# Shaping a minibinder for a Bosea DUF4142 protein

The target is a DUF4142 domain-containing protein from Bosea.

Target sequence: MAQGTSANRMTPETTHAAETLETGDVALGTSKTALAKVNDAALKRFAEFEVAEQDTVAKVIKAASRMSEGAPEKLSADATAVIENFKSIPAGKEFDEAYIKTQVDGHTKLLEIQNTYLDQGKDVTNRSIAMLASGLIKEHLANLQAMRRG

Starting binder: DDDDEVESALREYVSISFRSQLRLLLERSGTKDPDRIRRLKRRFARSFESIFADAGDAISPSLRRFARQLARRLQ

The predicted pose of the binder on its target:
Amino acid sequence: MAQGTSANRMTPETTHAAETLETGDVALGTSKTALAKVNDAALKRFAEFEVAEQDTVAKVIKAASRMSEGAPEKLSADATAVIENFKSIPAGKEFDEAYIKTQVDGHTKLLEIQNTYLDQGKDVTNRSIAMLASGLIKEHLANLQAMRRG
Amino acid sequence: DDDDEVESALREYVSISFRSQLRLLLERSGTKDPDRIRRLKRRFARSFESIFADAGDAISPSLRRFARQLARRLQ
Repeated sequence: MAQGTSANRMTPETTHAAETLETGDVALGTSKTALAKVNDAALKRFAEFEVAEQDTVAKVIKAASRMSEGAPEKLSADATAVIENFKSIPAGKEFDEAYIKTQVDGHTKLLEIQNTYLDQGKDVTNRSIAMLASGLIKEHLANLQAMRRG
Repeated sequence: DDDDEVESALREYVSISFRSQLRLLLERSGTKDPDRIRRLKRRFARSFESIFADAGDAISPSLRRFARQLARRLQ
């Protein structure tokens, strides 16, 4: 692959870490925005917990990957664009519905990242992370889907 | 120690997710009835424990015990 000049950079473990961190950063940025703009109490509570939870997921990933020096220090251009587009939505029902949709889409992507790793990854620590995250993400998706009915 | 750091971070992740998902479940139910709250907590505890049971040997015994202790506080 043209972008891969070091074989060790593109292992299943490094791919899992990079994708989980990037997707988590979007969930974090949109949830911080939602704390300032959502009116619905359940969504505000969800946003508070999502901020705390994604902070801990990042800690787990960085510890397992020993990424303190090599981890992304800033959002990608794509992640930044997603967050900026979300910020532009006017406060109200439209914003609250967009937040739920963004969180459903993001958690669906996070789940796929975990399952992709579990299909091919063999590192014991990363498998523990992916199995725990997949189960916990499914519970979050159930809560988000229930909120969508309102 | 890197293994201790990962384990500590995993416990934090599990603890935060447990508390947040339980809180959201109870708030979404809208009930103040103690019997309904108790039944919701028990169902949540079983669902939460199944995540760790399904993970089997992929989860350290220490982390499995930690998760079980969290769930047992609801019963």

All structures and binding effects described here come from computation, not from measurement.

## Along the binder's helices and loop

Q: What do L10M, S20M and A55I do together? In the starting binder, L10 rests on the target's V60 and I129, S20 on its F49, and A55 on its M131.

A: Predicted affinity increases. The old contacts remain, while M10 adds target S128 and L132, M20 adds F46 and H140, and I55 adds L132. Longer nonpolar side chains probably fill the interface better, though no single mutation can take the credit. This design becomes the parent sequence, the best so far and the base for the next step.

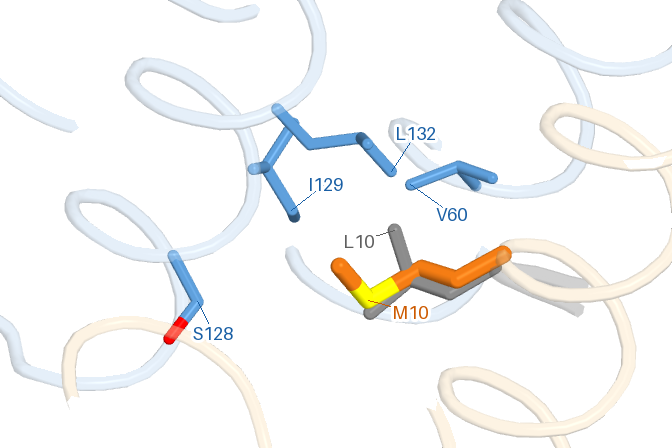
L10M beside target V60, S128, I129 and L132, with the old side chain in gray, the new one in orange and target residues in blue. Each close-up shows one of several predicted models, with close polar atoms joined by dashes; a bond that most other predictions lack is treated as absent in the text.

Q: In the binder's loop, A58 touches target M131 and hydrogen bonds through its backbone to target S128. What happens with A58G?

A: The design is more likely to bind, by the model, and A58G joins the parent sequence. Glycine gives up M131 but keeps the backbone bond, and binder S47 forms a hydrogen bond to target E139. Glycine's flexibility may let the loop settle more comfortably.

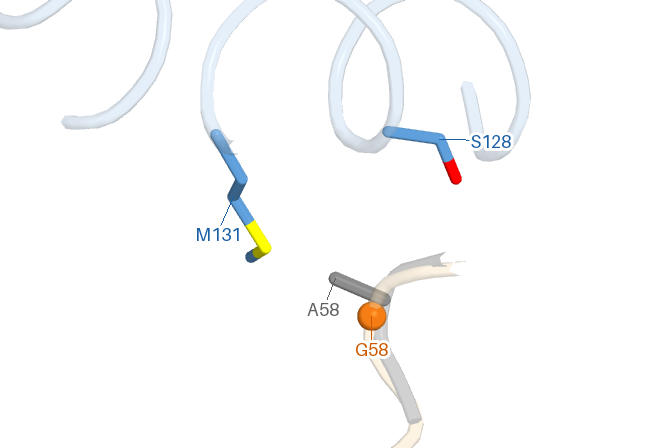
A58G with target S128 and M131.

Q: On the binder's first helix, Y13 sits among target E53, V57, L132, A133 and L136. How does Y13I fare?

A: Predicted affinity decreases, so tyrosine stays. Isoleucine meets target T56, V57 and V60 but no longer reaches the helix carrying L132, A133 and L136. The long aromatic side chain appears to bridge target helices in a way that a short, branched one cannot.

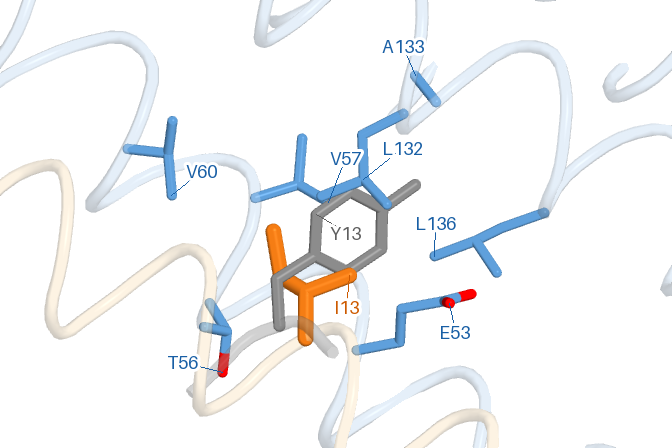
Y13I among target E53, T56, V57, V60, L132, A133 and L136.

## Around target V60 and S128

Q: Binder D2 forms a salt bridge with target R66, V6 lies against A63 and A64, and I59 against S128. What follows from D2Q, V6I and I59H?

A: The binder is much less likely to bind, by the model, and the step is discarded. Q2 trades the salt bridge for a hydrogen bond to the target's A63 backbone, and I6 adds T125. H59 stays on target S128, but binder G58 loses its bond to that residue, so a disturbed loop is one possible cause.

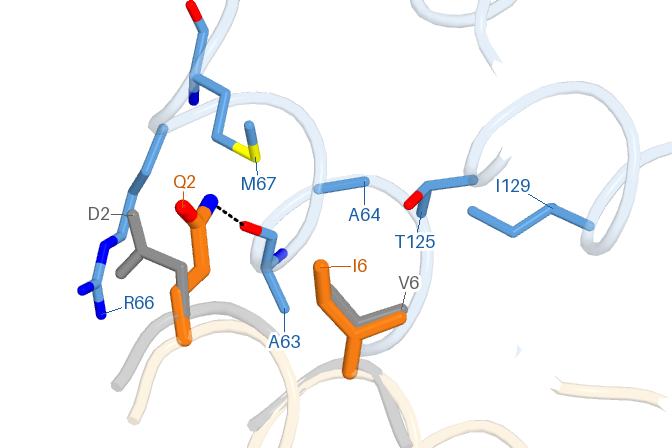
V6I and D2Q near target A63, A64, R66 and T125.

Q: What about M10L, Q21A and G58L? In the parent sequence, M10 touches target V60, S128, I129 and L132, Q21 touches E139 and H140, and G58 bonds to S128.

A: Predicted affinity decreases sharply, and none is kept. L10 retains only target V60, and A21 hardly reaches the target, while L58 gains contact with M131. Thinner packing at binder positions 10 and 21 plausibly costs more than the loop can recover.

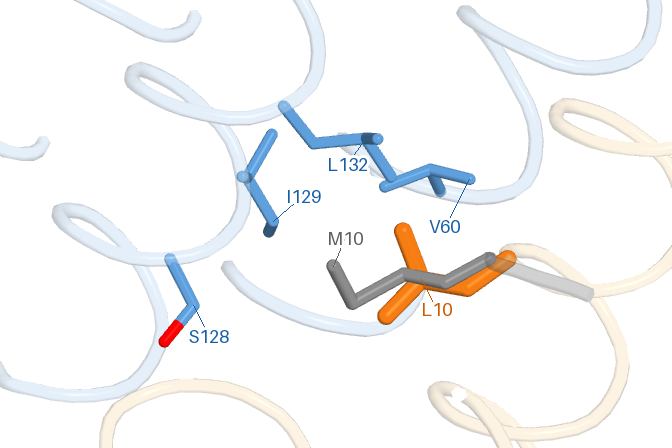
M10L with target V60, S128, I129 and L132.

Q: Binder E12 touches target T56 and pairs with K59, R23 sits against the similarly charged R45, and G58 bonds to S128. What is the effect of E12F, R23L and G58Y?

A: By the model, binding is less likely, so the parent sequence stands. L23 removes the charge repulsion and adds target F49, and Y58 adds M131, but F12 cannot form the K59 salt bridge. That loss, or the loss of glycine's flexibility, may outweigh the gains.

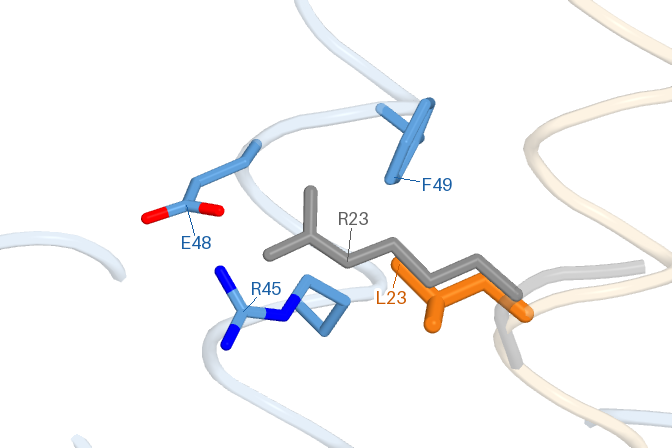
R23L near target R45, E48 and F49.

## The first helix and its neighbors

Q: How does the design respond to E12Q, Y13F and I16N? Binder E12 pairs with target K59, Y13 spans the space between E53 and L136, and I16 lies on A52 and E53.

A: Predicted affinity decreases steeply, and the mutations are dropped. F13 keeps the tyrosine's partners, but Q12 loses the salt bridge, N16 shifts to target T56, and binder M10 lets go of target L132. The missing charge, hydroxyl group and nonpolar packing could each contribute.

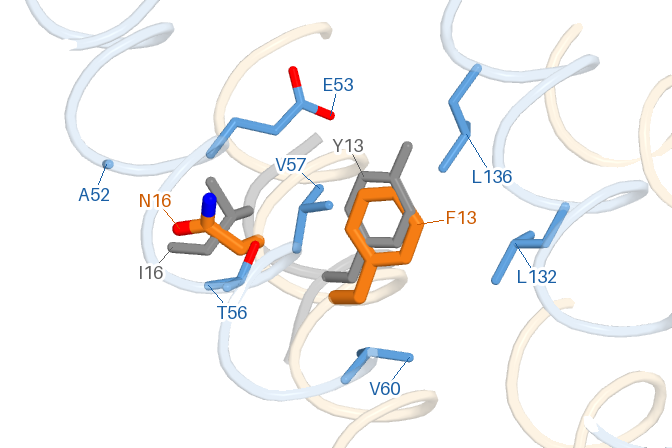
Y13F and I16N among target A52, E53, T56, V57, L132 and L136.

Q: Binder D2 pairs with target R66, S17 touches L136 and hydrogen bonds to E53, and S47 hydrogen bonds to E139. Where do D2Y, S17Y and S47K lead?

A: Predicted affinity is about the same, and the parent sequence is retained. Y2 moves to target T125 and S128, Y17 lies against F49, L136 and E139, and K47 forms a salt bridge with E139. These gains may offset the lost polar links to target R66, E53 and N143.

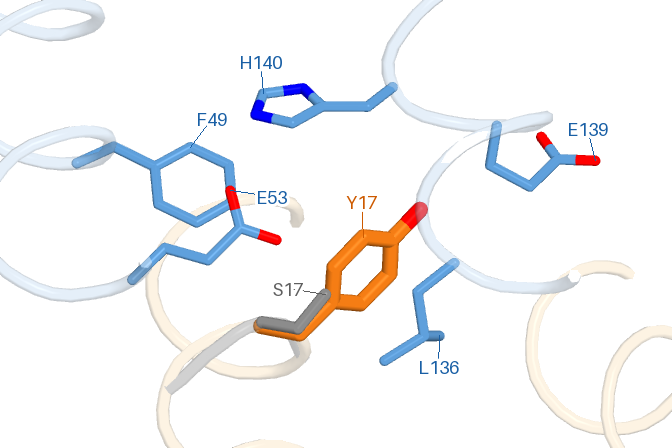
S17Y with target F49, E53, L136, E139 and H140.

Q: What comes of E5F, R28E and G58I? Binder E5 rests on target A63, R28 touches A146 and hydrogen bonds to N143, and G58 bonds to S128.

A: This design is far less likely to bind, by the model, and is set aside. F5 finds no new partner, E28 loses the bond to target N143, and I58 presses against R127, S128 and M131. The charge reversal may hurt, and a branched residue may strain the loop despite its added contacts.

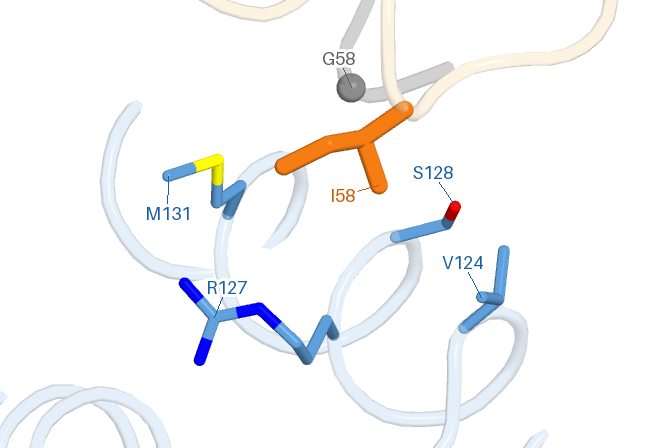
G58I beside target V124, R127, S128 and M131.

Q: Binder I16 covers target A52 and E53, M20 now touches just F49, and G58 bonds to S128. What do I16V, M20S and G58L change?

A: Predicted affinity decreases, so none carries forward. V16 adds target T56, S20 still meets F49, and L58 adds R127 and M131. These contacts do not explain the drop well, though serine presumably covers less of the target's F49 ring than methionine does.

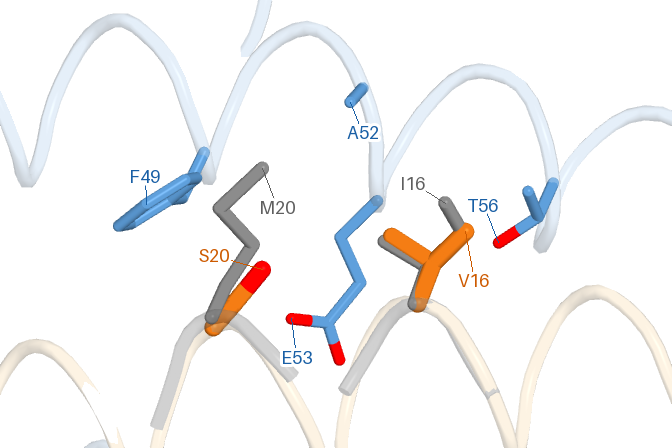
I16V and M20S with target F49, A52, E53 and T56.

Q: And M10Y, S17A and R28P? Binder M10 nestles among target V60, S128, I129 and L132, while S17 and R28 hydrogen bond to target E53 and N143, respectively.

A: There is a large decrease in predicted affinity, and the step is rejected. Y10 bonds to the target's S128 backbone but leaves V60, A17 cannot bond to E53, and P28 has no lasting contact. Besides removing a polar link, proline may distort the binder's helix.

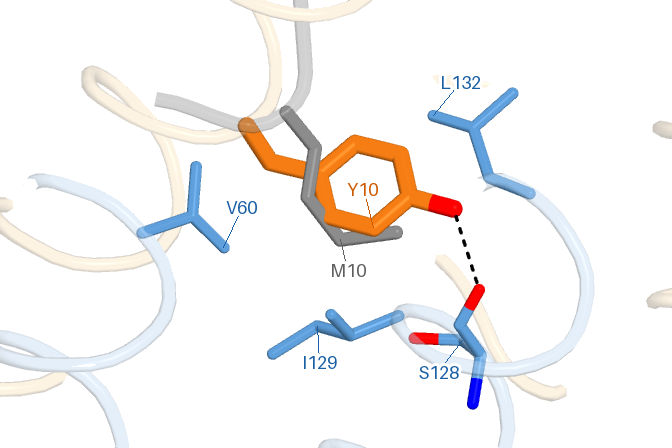
M10Y among target V60, S128, I129 and L132.

## Around target F49 and L132

Q: Binder A9 touches target K59 and V60, I16 touches A52 and E53, and L63, on the third helix, just grazes L132. What happens with A9L, I16W and L63I?

A: The design is about as likely to bind, by the model, and the parent sequence holds. L9 keeps the same partners, W16 extends to target F49, and I63 makes no stable contact. The extra aromatic packing may balance the loss of polar links to target K59 and E139.

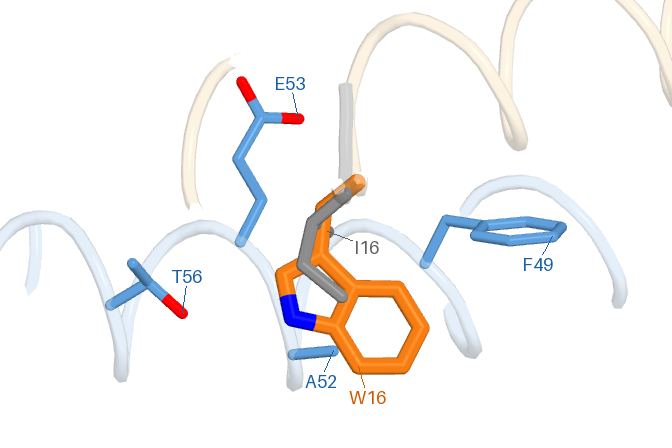
I16W beside target F49, A52, E53 and T56.

Q: How do I16N, L24F and E27Q compare? Binder I16 lies on target A52 and E53, L24 on F46 and N143, and E27 forms a salt bridge with R45.

A: Predicted affinity hardly moves, and the mutations are not adopted. N16 touches target A52 and T56, F24 adds M147, and Q27 meets A42 and R45 without the charge pairing. These positions seem tolerant, although gains and losses could be cancelling.

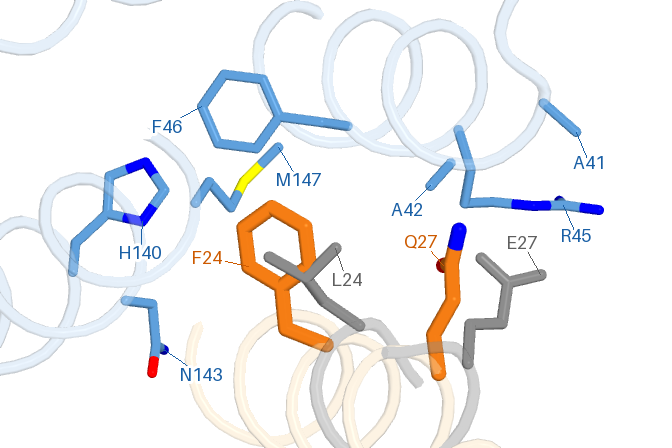
L24F and E27Q near target A42, R45, F46, N143 and M147.

Q: Binder R23 sits by target R45, while F52 and I55 on the second helix touch target L132 and M131, respectively. What do R23D, F52M and I55Y bring?

A: Binding becomes less likely, by the model, leaving the parent sequence in place. M52 stays on target L132, and Y55 bonds to that residue's backbone. D23 gains a salt bridge to target R45, but binder E27 loses its own, and binder R28 and S47 lose their hydrogen bonds. The new interactions seem to come at the expense of existing ones.

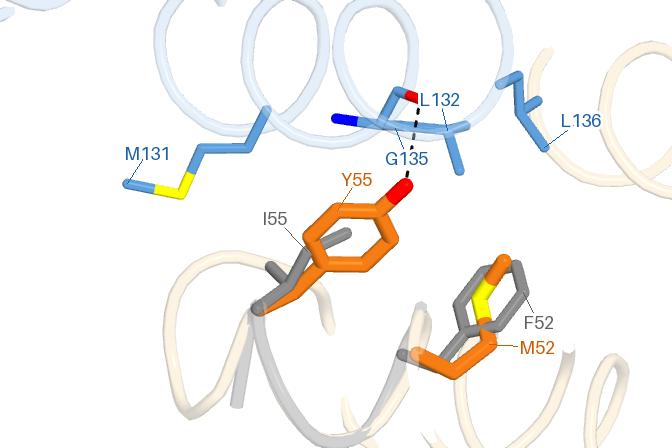
I55Y and F52M with target M131, L132, G135 and L136.

## From the center of the interface to its edges

Q: What is the result of V6Y, Y13G and I16N? Binder V6 touches target A63 and A64, Y13 reaches from E53 and V57 across to L132, A133 and L136, and I16 covers A52 and E53.

A: The design is far less likely to bind, by the model, and is dropped. The binder cannot be placed reliably on the target, so its contacts cannot be read. Removing the central ring is a plausible cause, given the Y13I result, and glycine also tends to destabilize helices.

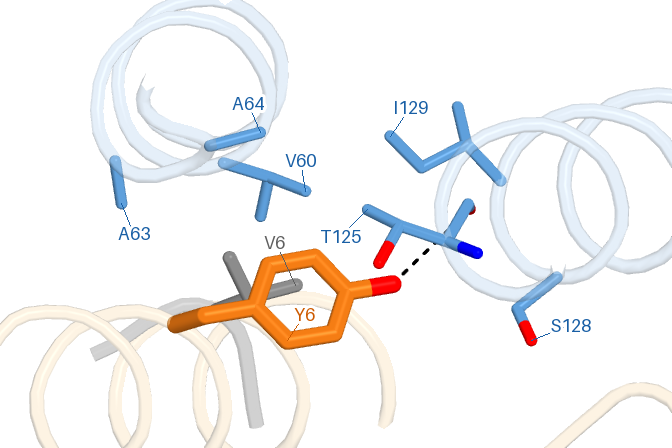
V6Y with target V60, A63, A64, T125, S128 and I129.

Q: Binder M20 touches target F49, Q21 touches E139 and H140, and binder F44 has no consistent target partner. What about M20S, Q21S and F44L?

A: Predicted affinity decreases greatly, and none is retained. S20 stays by target F49, S21 bonds to N143 while binder R28 loses that bond, and L44 only brushes E139. The shorter side chains may leave the interface underfilled, and F44L could affect the binder's own fold.

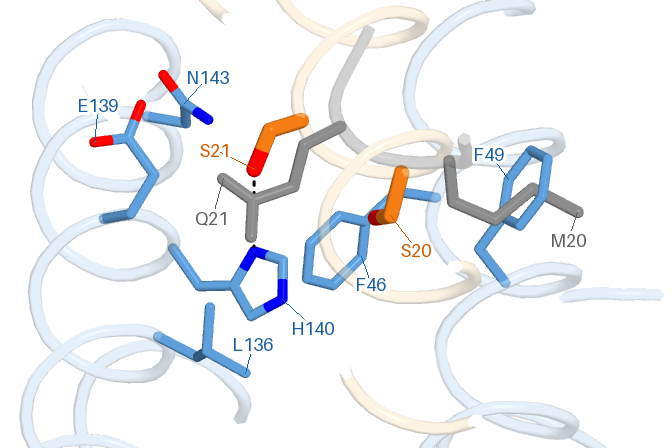
Q21S and M20S among target F46, F49, E139, H140 and N143.

Q: How do A9L, F48Y and I59M play out? Binder A9 meets target K59 and V60, F48 skims L136, and I59 rests on S128.

A: By the model, this binder is much less likely to bind, so it is discarded. L9 keeps its partners, Y48 settles on target L136, M59 shifts to L132, and polar links to K59 and E139 vanish. Those links also vanish in the neutral step containing A9L, which casts suspicion on F48Y or I59M without isolating either.

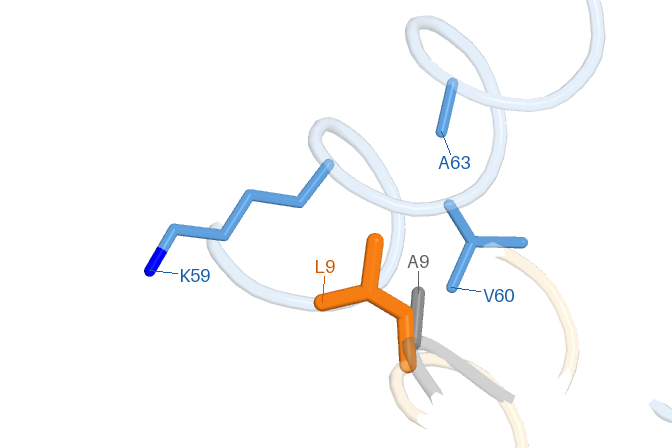
A9L beside target K59, V60 and A63.

Q: Binder D2 forms a salt bridge with target R66. What does D2V do alone?

A: Predicted affinity is essentially unchanged, and D2 stays. Valine makes only glancing contact with target A63 and R66. The salt bridge apparently adds little, perhaps because it lies at the edge, where water competes for both charges.

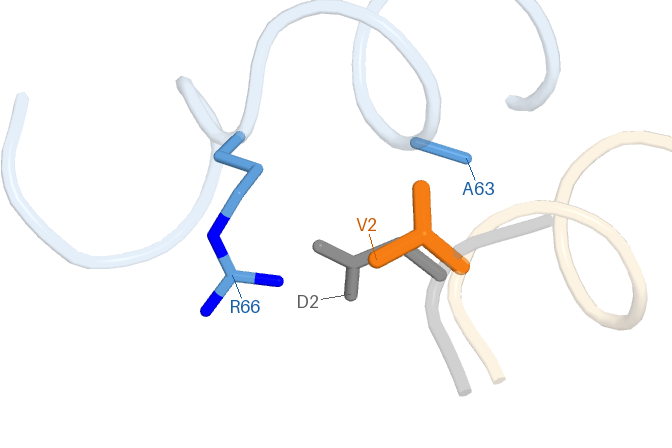
D2V near target A63 and R66.

## What this target wants from a binder

The best design overall carries L10M, S20M, A55I and A58G.

Final sequence: DDDDEVESAMREYVSISFRMQLRLLLERSGTKDPDRIRRLKRRFARSFESIFADIGDGISPSLRRFARQLARRLQ

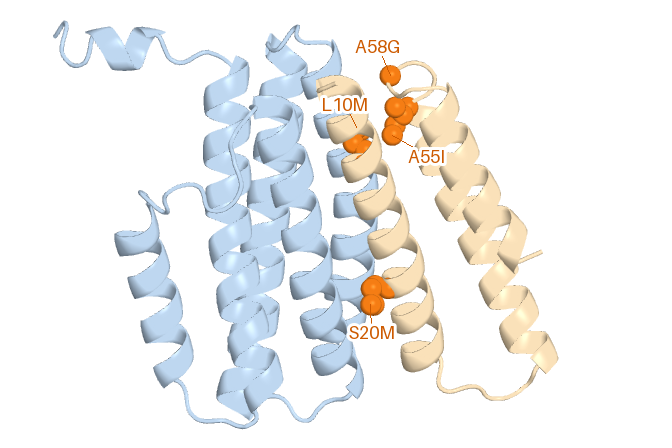
The whole final complex, with the target in pale blue, the binder in pale orange and side chains that differ from the start as orange spheres.

The predictions favor a binder that fills the nonpolar surface around target V57, V60, I129, L132 and L136. Tyrosine at binder position 13 spans this surface, and flexible methionine at 10 fits beside it. Binder M20 on target F49, F52 on L132 and I55 on M131 extend the packing. In the loop, the predictions favor glycine at 58, with its backbone bonded to target S128, next to isoleucine at 59. Of these preferences, only Y13 over isoleucine and G58 over alanine rest on single mutations.

Around that core, the favored design keeps long polar side chains: binder E12 at target K59, Q21 at E139 and H140, and R28 at N143. Binder position 2 can lose its charge at little predicted cost, and positions 16, 24 and 27 accept substitutions in some combinations.

The predictions argue against removing the ring at binder position 13 and, less directly, against shortening 20 or 21, crowding the loop, or putting proline or a negative charge at 28. Extra contacts alone are a poor guide, since several designs gain them while predicted affinity decreases.